# Side-chain requirements of a minibinder for a bacterial RidA protein

The target was a bacterial protein of the RidA family. Its binding site comprised a helical face, the loop that follows it and part of a neighbouring strand.

Target sequence: MEFERRNYPELPQPSGAFHHSVRSGNTLYIAGSTAGGTSAATGDIAAQAEAILDKFEHILKENGGTLANVVKVTSFVTDLREAPAAGEVRMKRFAGAFPASTQVQVAALGTPDLKIEIDAIAILPD

Starting sequence of the 76-residue minibinder: SSEPERELRELKELLAQVKGVVKEFMKENPDIEVFVVPQGGNVMVYIITEDEDNPAVKKLASILKNIYKVDYEIVK

Predicted structure:
């Protein structure tokens, strides 16, 4: 079984010991992503969620998929009071092709301005 | 089966119904914050309280679970 470990030049580059994605067969594991490195990094949670889903959409496109191929997400928010706004973005962007989901509140993310981080698992078309 | 447009419409309807129930709850319980989050094709309700044994909270939880079939969490 071969694993394709990949970074994408158009996205903010990883600063640690990980890749943007790892692919095994048709399964794509997308690293936890924030709005970091984008113009949304100091924005509200909705703007940050949009930026994260834009990153996912780019990664998926480079692998022949779309957001509809995402089957699982794990979401980390710093304030549950803001979570409804991120939920509205996710409802819009997944547009009925909803992944399985876990959401938790955490004490902090990589910087104080970051409000949400999401990782994803996708099943790609052949 | 996947009918994404039907799934989105049904989630929007459920979300509106749950928001209505939560709005009435908060009118009668203004010191208790409740947040309604569309999540993973369903709705998650977060009830912010130190007193999970509050009878109004227990009633809300029962309505959410048994009538609307949605998940909730008590958050302190």
């Amino acid at each position: 079984m071969e694993f394709e470990r990949r970074n994408y030049p158009e996205l903010p580059q990883p600063s640690g010991a990980f890749h943007h994605s790892v692919r095994s067969g048709n399964t794509l594991y997308i690293a936890g992503s924030t709005a970091g490195g984008t113009s949304a990094a100091t924005g509200d949670i909705a703007a940050q969620a949009e930026a994260i889903l834009d990153k996912f959409e780019h990664i998926l496109k480079e692998n022949g998929g779309t957001l509809a191929n995402v089957v699982k997400v794990t979401s980390f928010v710093t304030d549950l009071r803001e979570a409804p706004a991120a939920g509205e973005v996710r409802m819009k962007r997944f547009a009925g092709a909803f992944p399985a989901s876990t959401q938790v509140q955490v004490a902090a993310l990589g910087t104080p301005d970051l409000k949400i981080e999401i990782d994803a698992i996708a099943i790609l078309p052949d | 089966s996947s009918e994404p447009e039907r799934e989105l419409r049904e989630l929007k309807e459920l979300l509106a119904q749950v928001k209505g129930v939560v709005k009435e709850f908060m009118k009668e319980n203004p010191d208790i914050e409740v947040f309604v989050v569309p999540q993973g094709g369903n709705v998650m309700v977060y009830i912010i309280t130190e007193d999970e044994d509050n009878p109004a909270v227990k009633k809300l939880a029962s309505i959410l679970k048994n009538i609307y079939k949605v998940d909730y969490e008590i958050v302190k």

All structures and effects on binding were computed rather than measured, and may be mistaken.

In the starting model, the binder's first helix lay against target Met91 and the loop residues Ala95, Gly96 and Phe98, and formed a salt bridge with target Glu88. The binder's sheet covered target Leu80, Arg81, Ala83, Pro84 and Gly87, near Arg90 and the strand residues Ser101 and Gln103. Each design was made from, and compared with, the best one so far, termed the baseline. Below, residues belong to the binder unless assigned to the target.

## The first strand and the adjoining helix

The first design combined Phe35Tyr+Val37Asp in the first strand. Phe35 had rested on target Arg81 and Pro84, and Val37 on target Ala83 and Pro84. The modelled interaction became much stronger, and this design became the baseline. Tyr35 kept only the arginine contact, whereas Asp37 retained both neighbours and added a hydrogen bond to target Gln103. Gln39 also met that glutamine, and Pro38 reached target Glu88 and Met91. The new polar link probably helped, although this comparison did not separate the mutations.

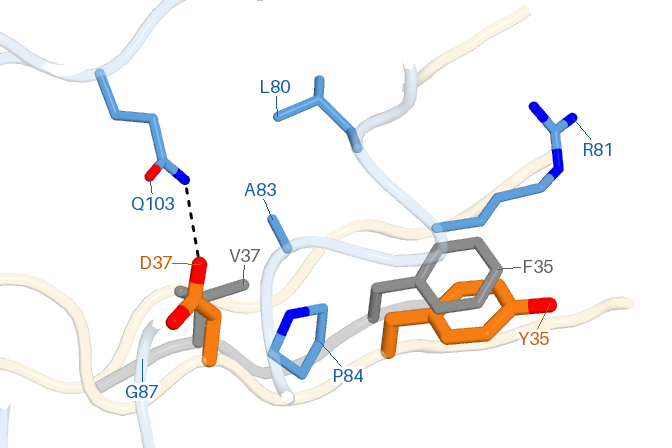
Phe35Tyr+Val37Asp near target Arg81, Pro84 and Gln103, with old side chains in gray, new ones in orange and target residues in blue. Here and below, any dashes link polar atoms that lie close in one sampled model; the text follows the consensus of the predictions, so the two can differ.

Glu7Asp+Leu11Glu+Glu33Asp+Gln39Met spanned the interface. Glu7 had touched target Gly96, Leu11 target Met91 and Phe98, and Gln39 target Gln103, while loop residue Glu33 paired with target Arg81. The combination was predicted to be severely damaging, and no reliable binding arrangement emerged. Placing a charge against the hydrophobic partners of Leu11 was one plausible cause.

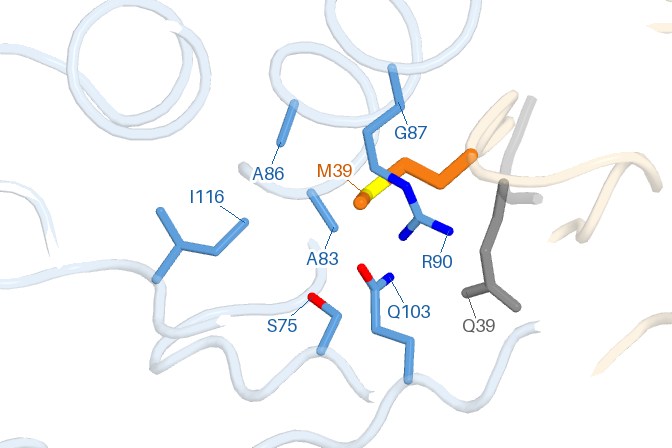
Gln39Met, superimposed on the baseline pose, near target Arg90 and Gln103.

In Pro4Glu+Ala16Glu+Asp37Gly+Pro38Glu, the helix mutations replaced Pro4, which touched target Gly96, and Ala16, which had no regular partner. The strand mutations replaced residues covering target Ala83, Pro84, Gly87, Glu88, Met91 and Gln103. A far weaker modelled interaction resulted. The binder sat differently, with none of the new residues in sustained contact. Lost strand packing or repulsion from target Glu88 may have contributed.

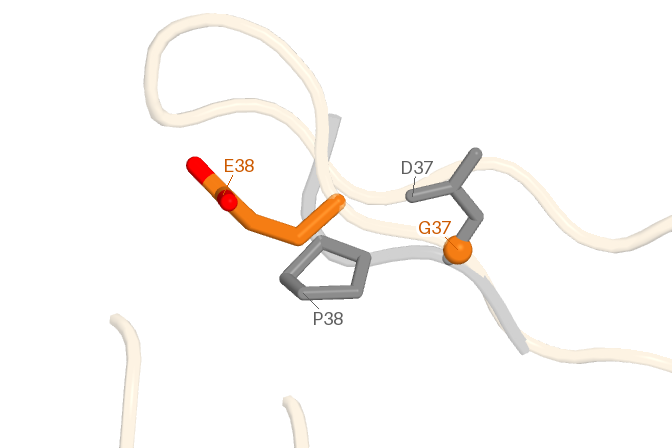
Asp37Gly+Pro38Glu, with the baseline binder superimposed on the variant's pose.

## The sheet and the target's helical face

Ile48Trp enlarged a second-strand residue that had only grazed target Arg81. It was predicted to be tolerated, with no clear benefit, and was not retained. The indole did lie against the arginine, suggesting that there was room for a ring but that this contact alone added little.

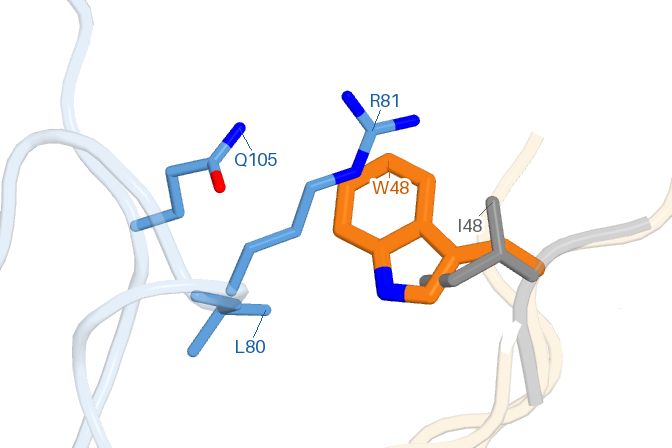
Ile48Trp beside target Leu80, Arg81 and Gln105.

Asp37Tyr+Pro38Ile replaced the aspartate bonded to target Gln103 and the proline lying over target Gly87, Glu88 and Met91. The modelled interaction weakened sharply, and the binder could not be placed with confidence. The small residues of this target surface allow a close approach, so bulkier side chains may have held the strand away.

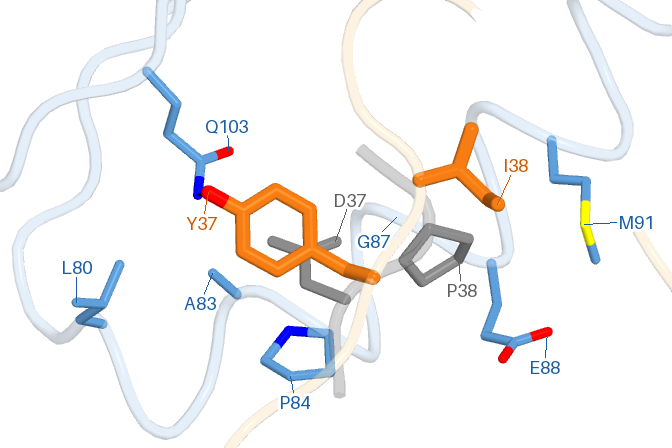
Asp37Tyr+Pro38Ile opposite target Ala83, Pro84, Gly87 and Met91.

The next design was Leu11Ile+Leu15Ile+Tyr35Gln+Gln39Arg. Both leucines had contacted target Met91, with Leu11 also on target Phe98; Tyr35 and Gln39 had met target Arg81 and Gln103, respectively. The predicted damage was large, and the complex had no dependable geometry. Beta-branched isoleucine suits helices less well than leucine, and Arg39 may have been repelled by target Arg90, but neither effect was isolated.

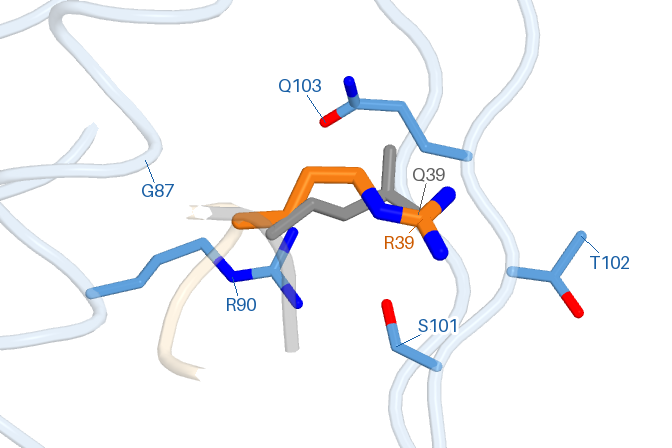
Gln39Arg near target Arg90, Ser101 and Gln103.

Glu7Lys+Leu15Ala+Lys19Arg+Tyr46Phe altered the helix partners of target Gly96, Met91 and Glu88, together with a second-strand tyrosine that lay on target Leu80 and hydrogen-bonded to target Gln103. The interaction was much weaker in the model, which gave no trustworthy pose. Alanine offers less hydrophobic surface than leucine and phenylalanine lacks the tyrosine hydroxyl, so either loss could have mattered.

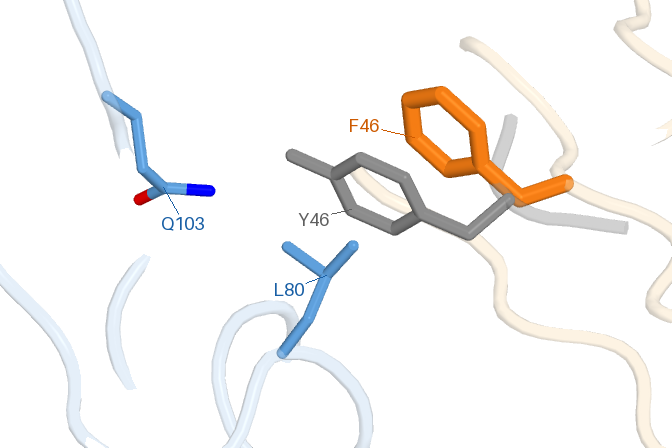
Tyr46Phe with target Leu80 and Gln103.

## Contacts around target Met91 and Leu80

Leu11Trp changed only the helix residue seated against target Met91 and Phe98. It was predicted to be highly damaging, leaving the binder's placement uncertain. Because tryptophan is also hydrophobic, the result suggested that this patch imposed limits on size and shape.

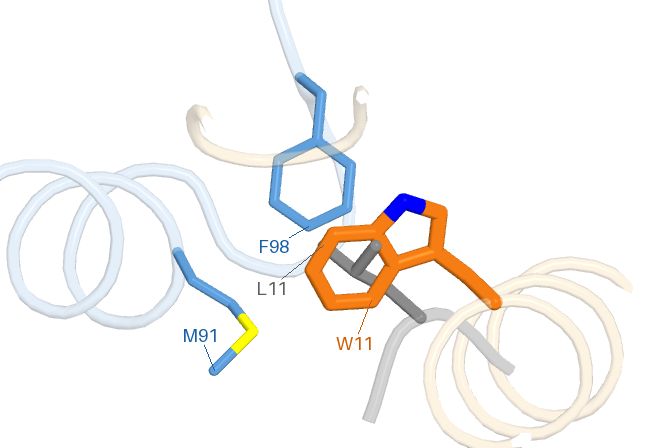
Leu11Trp facing target Met91 and Phe98.

Tyr46Lys exchanged the aromatic partner of target Leu80 and Gln103 for a flexible, charged side chain. The modelled interaction grew far weaker, and no convincing complex formed. Lysine can donate hydrogen bonds, but it probably could not replace the broad ring surface against the leucine.

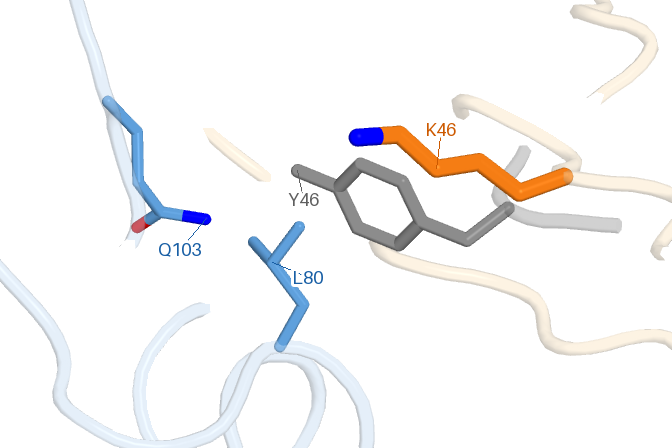
Tyr46Lys beside target Leu80 and Gln103.

Leu8Val+Leu11Asp concerned two helix leucines that shared target Met91 and also touched target Ala95 and Phe98, respectively. The pair was strongly damaging in the prediction, with no well-defined pose. Valine shortens the reach of position 8, and aspartate is costly to remove from water, so both may have compromised the hydrophobic patch.

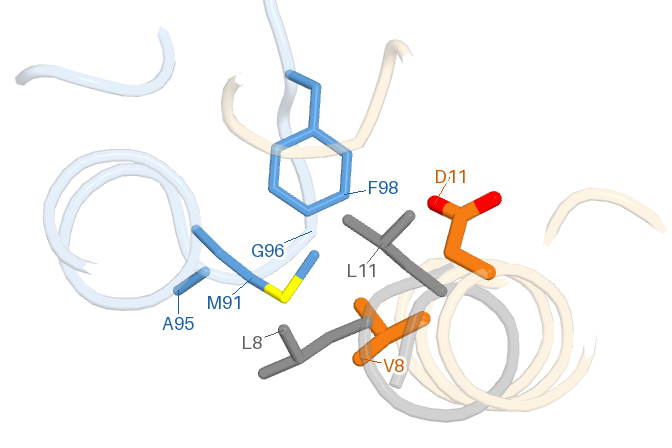
Leu8Val+Leu11Asp opposite target Met91, Ala95, Gly96 and Phe98.

## The edges of the interface

Glu7Gln removed the charge from a helix residue adjoining target Gly96. The modelled interaction was essentially unchanged, and the baseline stood. Gln7 made the same contact, implying that the carboxylate was not needed there.

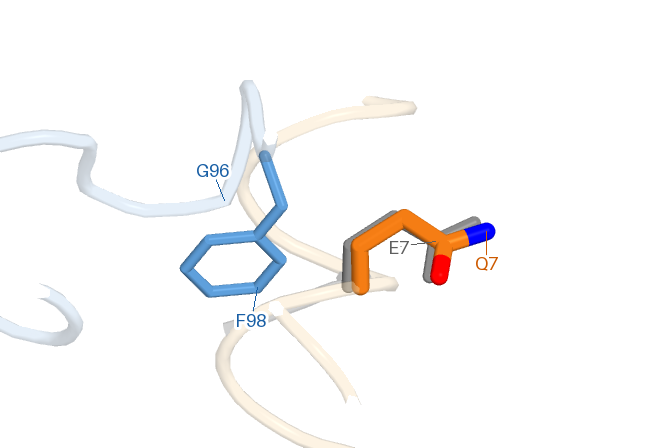
Glu7Gln near target Gly96 and Phe98.

Glu73Leu lay in the third strand, where the glutamate had made no persistent target contact. The mutation was predicted to be advantageous and entered the baseline. Leu73 only brushed target Leu80, while Ile48 settled against target Arg81 and Glu33 lost its salt bridge to that arginine. A less polar environment for the target leucine may have helped, but the contacts did not fully explain the gain.

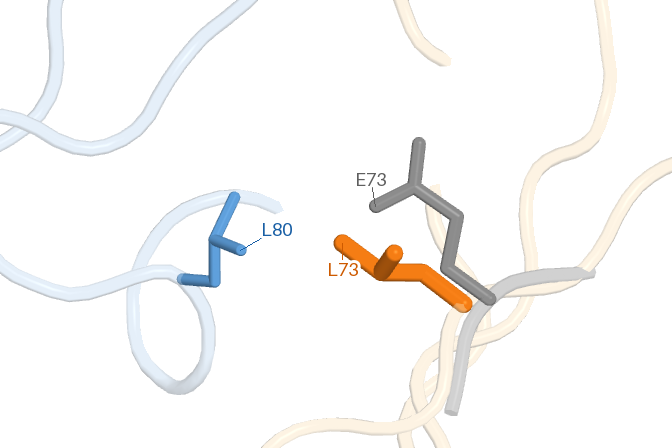
Glu73Leu with target Leu80.

## The sheet near target Ala83 and Gln103

Asp37Ser shortened the side chain that touched target Ala83 and Pro84 and bonded to target Gln103. The modelled interaction got weaker. Ser37 kept the packing but hydrogen-bonded to the backbone of target Ala83 instead. Tyr35 regained target Pro84, and Gln39 lost target Gln103. The new bond apparently did not compensate for reduced contact with the target's strand.

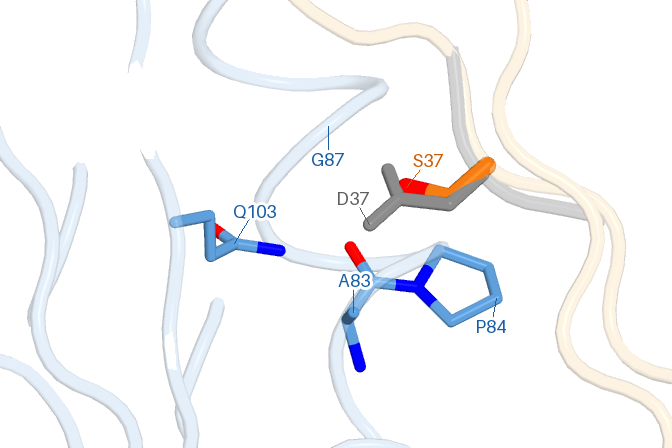
Asp37Ser among target Ala83, Pro84, Gly87 and Gln103.

Asp37Val returned the same partner of target Ala83, Pro84 and Gln103 to its starting identity. This was predicted to be damaging, so aspartate stayed. Valine preserved the packing without the hydrogen bond. Although Tyr35 recovered target Pro84, Gln39 parted from target Gln103 and Ile48 from target Arg81. The reversal supported a contribution from Asp37 in the first design, probably through its polar link.

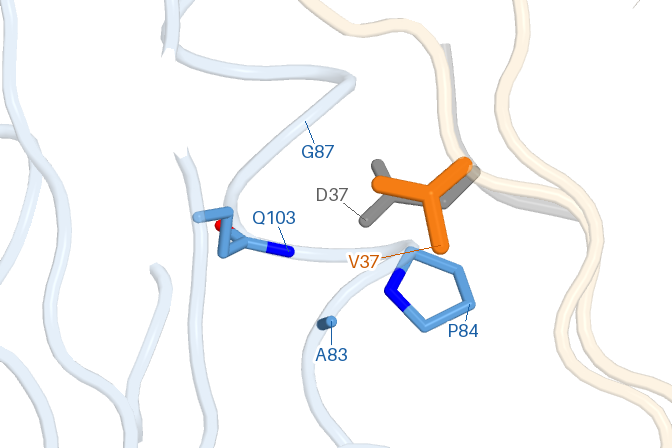
Asp37Val beside target Ala83, Pro84 and Gln103.

Lys19His+Tyr46Met replaced the helix lysine paired with target Glu88 and the tyrosine that by then contacted target Leu80, Pro84 and Gln103. The modelled interaction weakened greatly, and no reliable orientation was found. Histidine is shorter than lysine and mostly neutral, while methionine has neither ring nor hydroxyl, so both helix and sheet may have lost support.

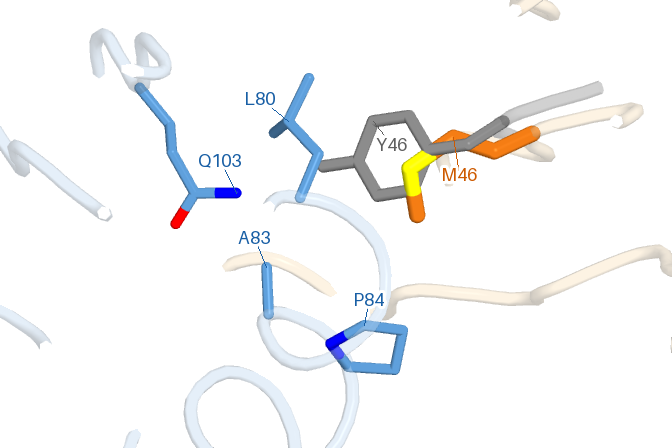
Tyr46Met near target Leu80, Ala83, Pro84 and Gln103.

Tyr35Glu+Pro38His+Gln39Asn+Gly41Ile ran along the first strand into the following loop. Tyr35 had lain on target Arg81, and Pro38 on target Gly87 and Glu88. Gln39 had touched target Gln103 and made a backbone hydrogen bond to target Arg90, while Gly41 skimmed target Phe98. Severe damage was predicted, with the binding geometry unresolved. Crowding at position 38 was a possible reason, though no single mutation could be blamed.

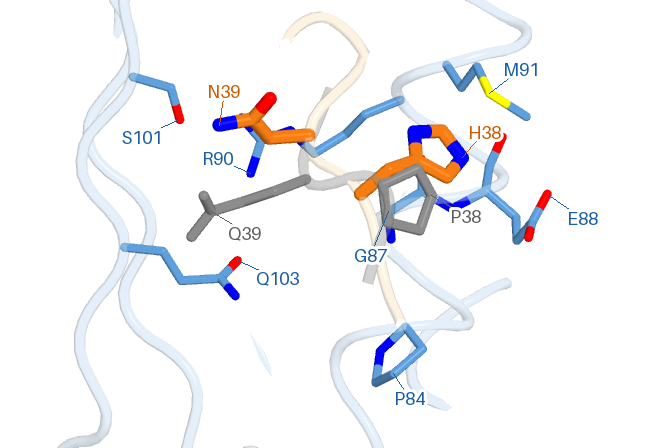
Pro38His+Gln39Asn, superimposed on the baseline pose, near target Gly87, Glu88, Arg90 and Gln103.

Glu7Ala+Asp37Ala+Gln39Glu+Ile48Phe changed the helix residue then touching target Gly96 and Phe98, both first-strand partners of target Gln103, and the isoleucine on target Arg81. The modelled interaction became stronger, and all four mutations passed into the baseline. Both alanines preserved their predecessors' packing. Glu39 now hydrogen-bonded to target Gln103, as positions 37 and 46 ceased to, but lost the backbone bond to target Arg90. Phe48 covered target Leu80 as well as Arg81, the Glu33 salt bridge returned, and Tyr35 and Tyr46 gained target Pro84 and Ala83, respectively. A relocated polar link with broader packing could explain the benefit, which belonged to the set as a whole.

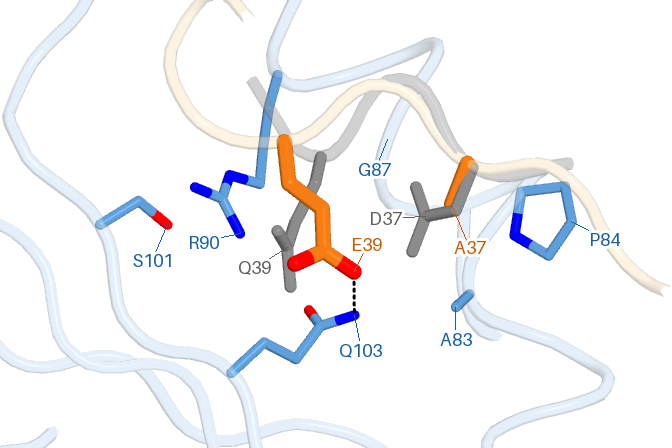
Asp37Ala+Gln39Glu with target Ala83, Pro84, Arg90 and Gln103.

Glu39Asp shortened the acidic side chain bonded to target Gln103. It was predicted to be tolerated, making little difference, and glutamate was kept. Asp39 instead formed a salt bridge with target Arg90 and a hydrogen bond with target Ser101, while Tyr46 again bonded to target Gln103. The two polar networks appeared roughly equivalent.

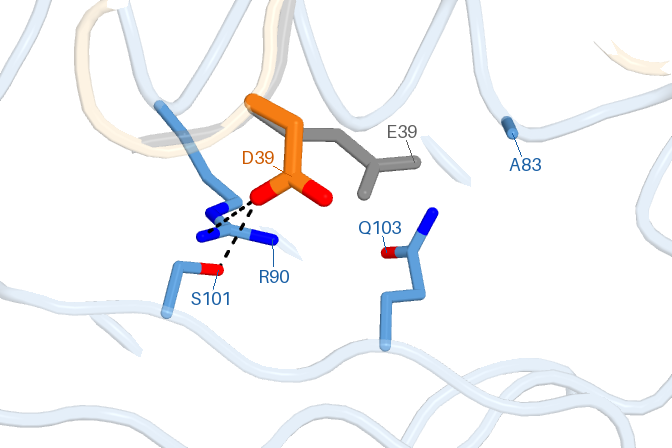
Glu39Asp near target Arg90, Ser101 and Gln103.

Ala37Ile+Phe48Leu altered the alanine on target Ala83 and Pro84 and the ring on target Leu80 and Arg81. The modelled interaction was much weaker, and the baseline was retained. Ile37 kept its neighbours, but Leu48 left the target leucine and scarcely reached the arginine. Tyr46 lost target Ala83, and Glu39 shifted to target Ser101 and the backbone of target Gln103. Added bulk at position 37, loss of the ring at 48, or both may have unsettled the sheet.

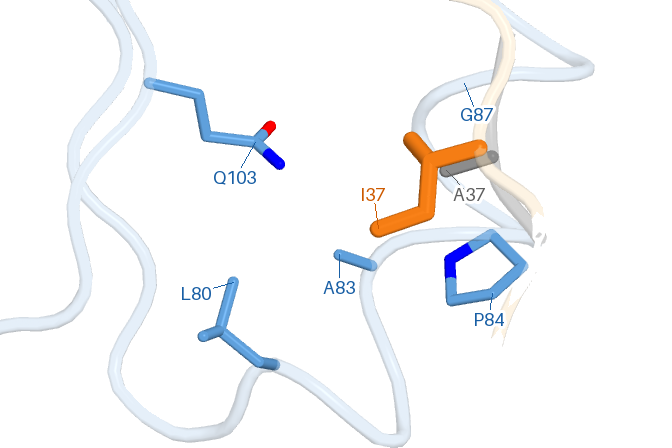
Ala37Ile among target Leu80, Ala83, Pro84 and Gln103.

## The interface as a whole

The best design overall carried Glu7Ala+Phe35Tyr+Val37Ala+Gln39Glu+Ile48Phe+Glu73Leu. Its interface was confidently predicted, and its modelled interaction was far stronger than that of the starting binder.

Final sequence: SSEPERALRELKELLAQVKGVVKEFMKENPDIEVYVAPEGGNVMVYIFTEDEDNPAVKKLASILKNIYKVDYLIVK

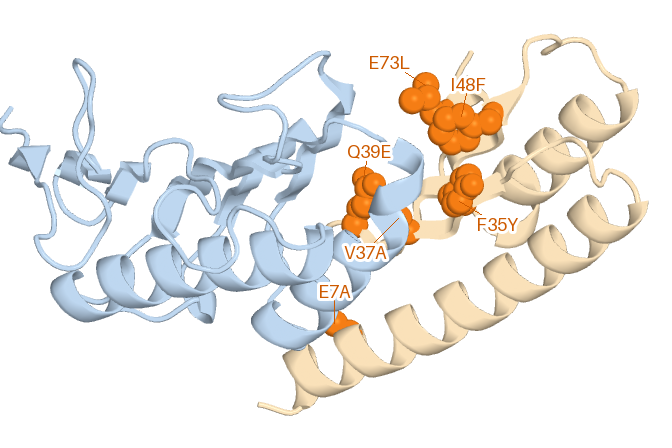
The final complex, with the target in pale blue, the binder in pale orange and side chains that differ from the start as orange spheres.

On the helix, the predictions favored leucines at positions 8, 11 and 15 around target Met91 and Phe98, flanked by Lys19 opposite target Glu88. The evidence was most direct for Leu11, since the others were changed only in combinations. Position 7 did not appear to need a charge.

On the sheet, they favored aromatic residues at positions 35, 46 and 48 over target Leu80, Arg81 and Pro84, leucine rather than glutamate at 73, and proline at 38 against target Gly87. They also favored an acidic side chain directed toward the target's polar patch of Gln103, Ser101 and Arg90. This could be Asp37 or, with alanine at 37, glutamate or aspartate at 39.

The clearest substitutions to avoid were tryptophan at 11 and lysine at 46, followed by serine or valine in place of Asp37. Acidic residues at 11, bulky residues at 37 and replacements of Pro38 also accompanied large predicted losses, although always alongside other mutations.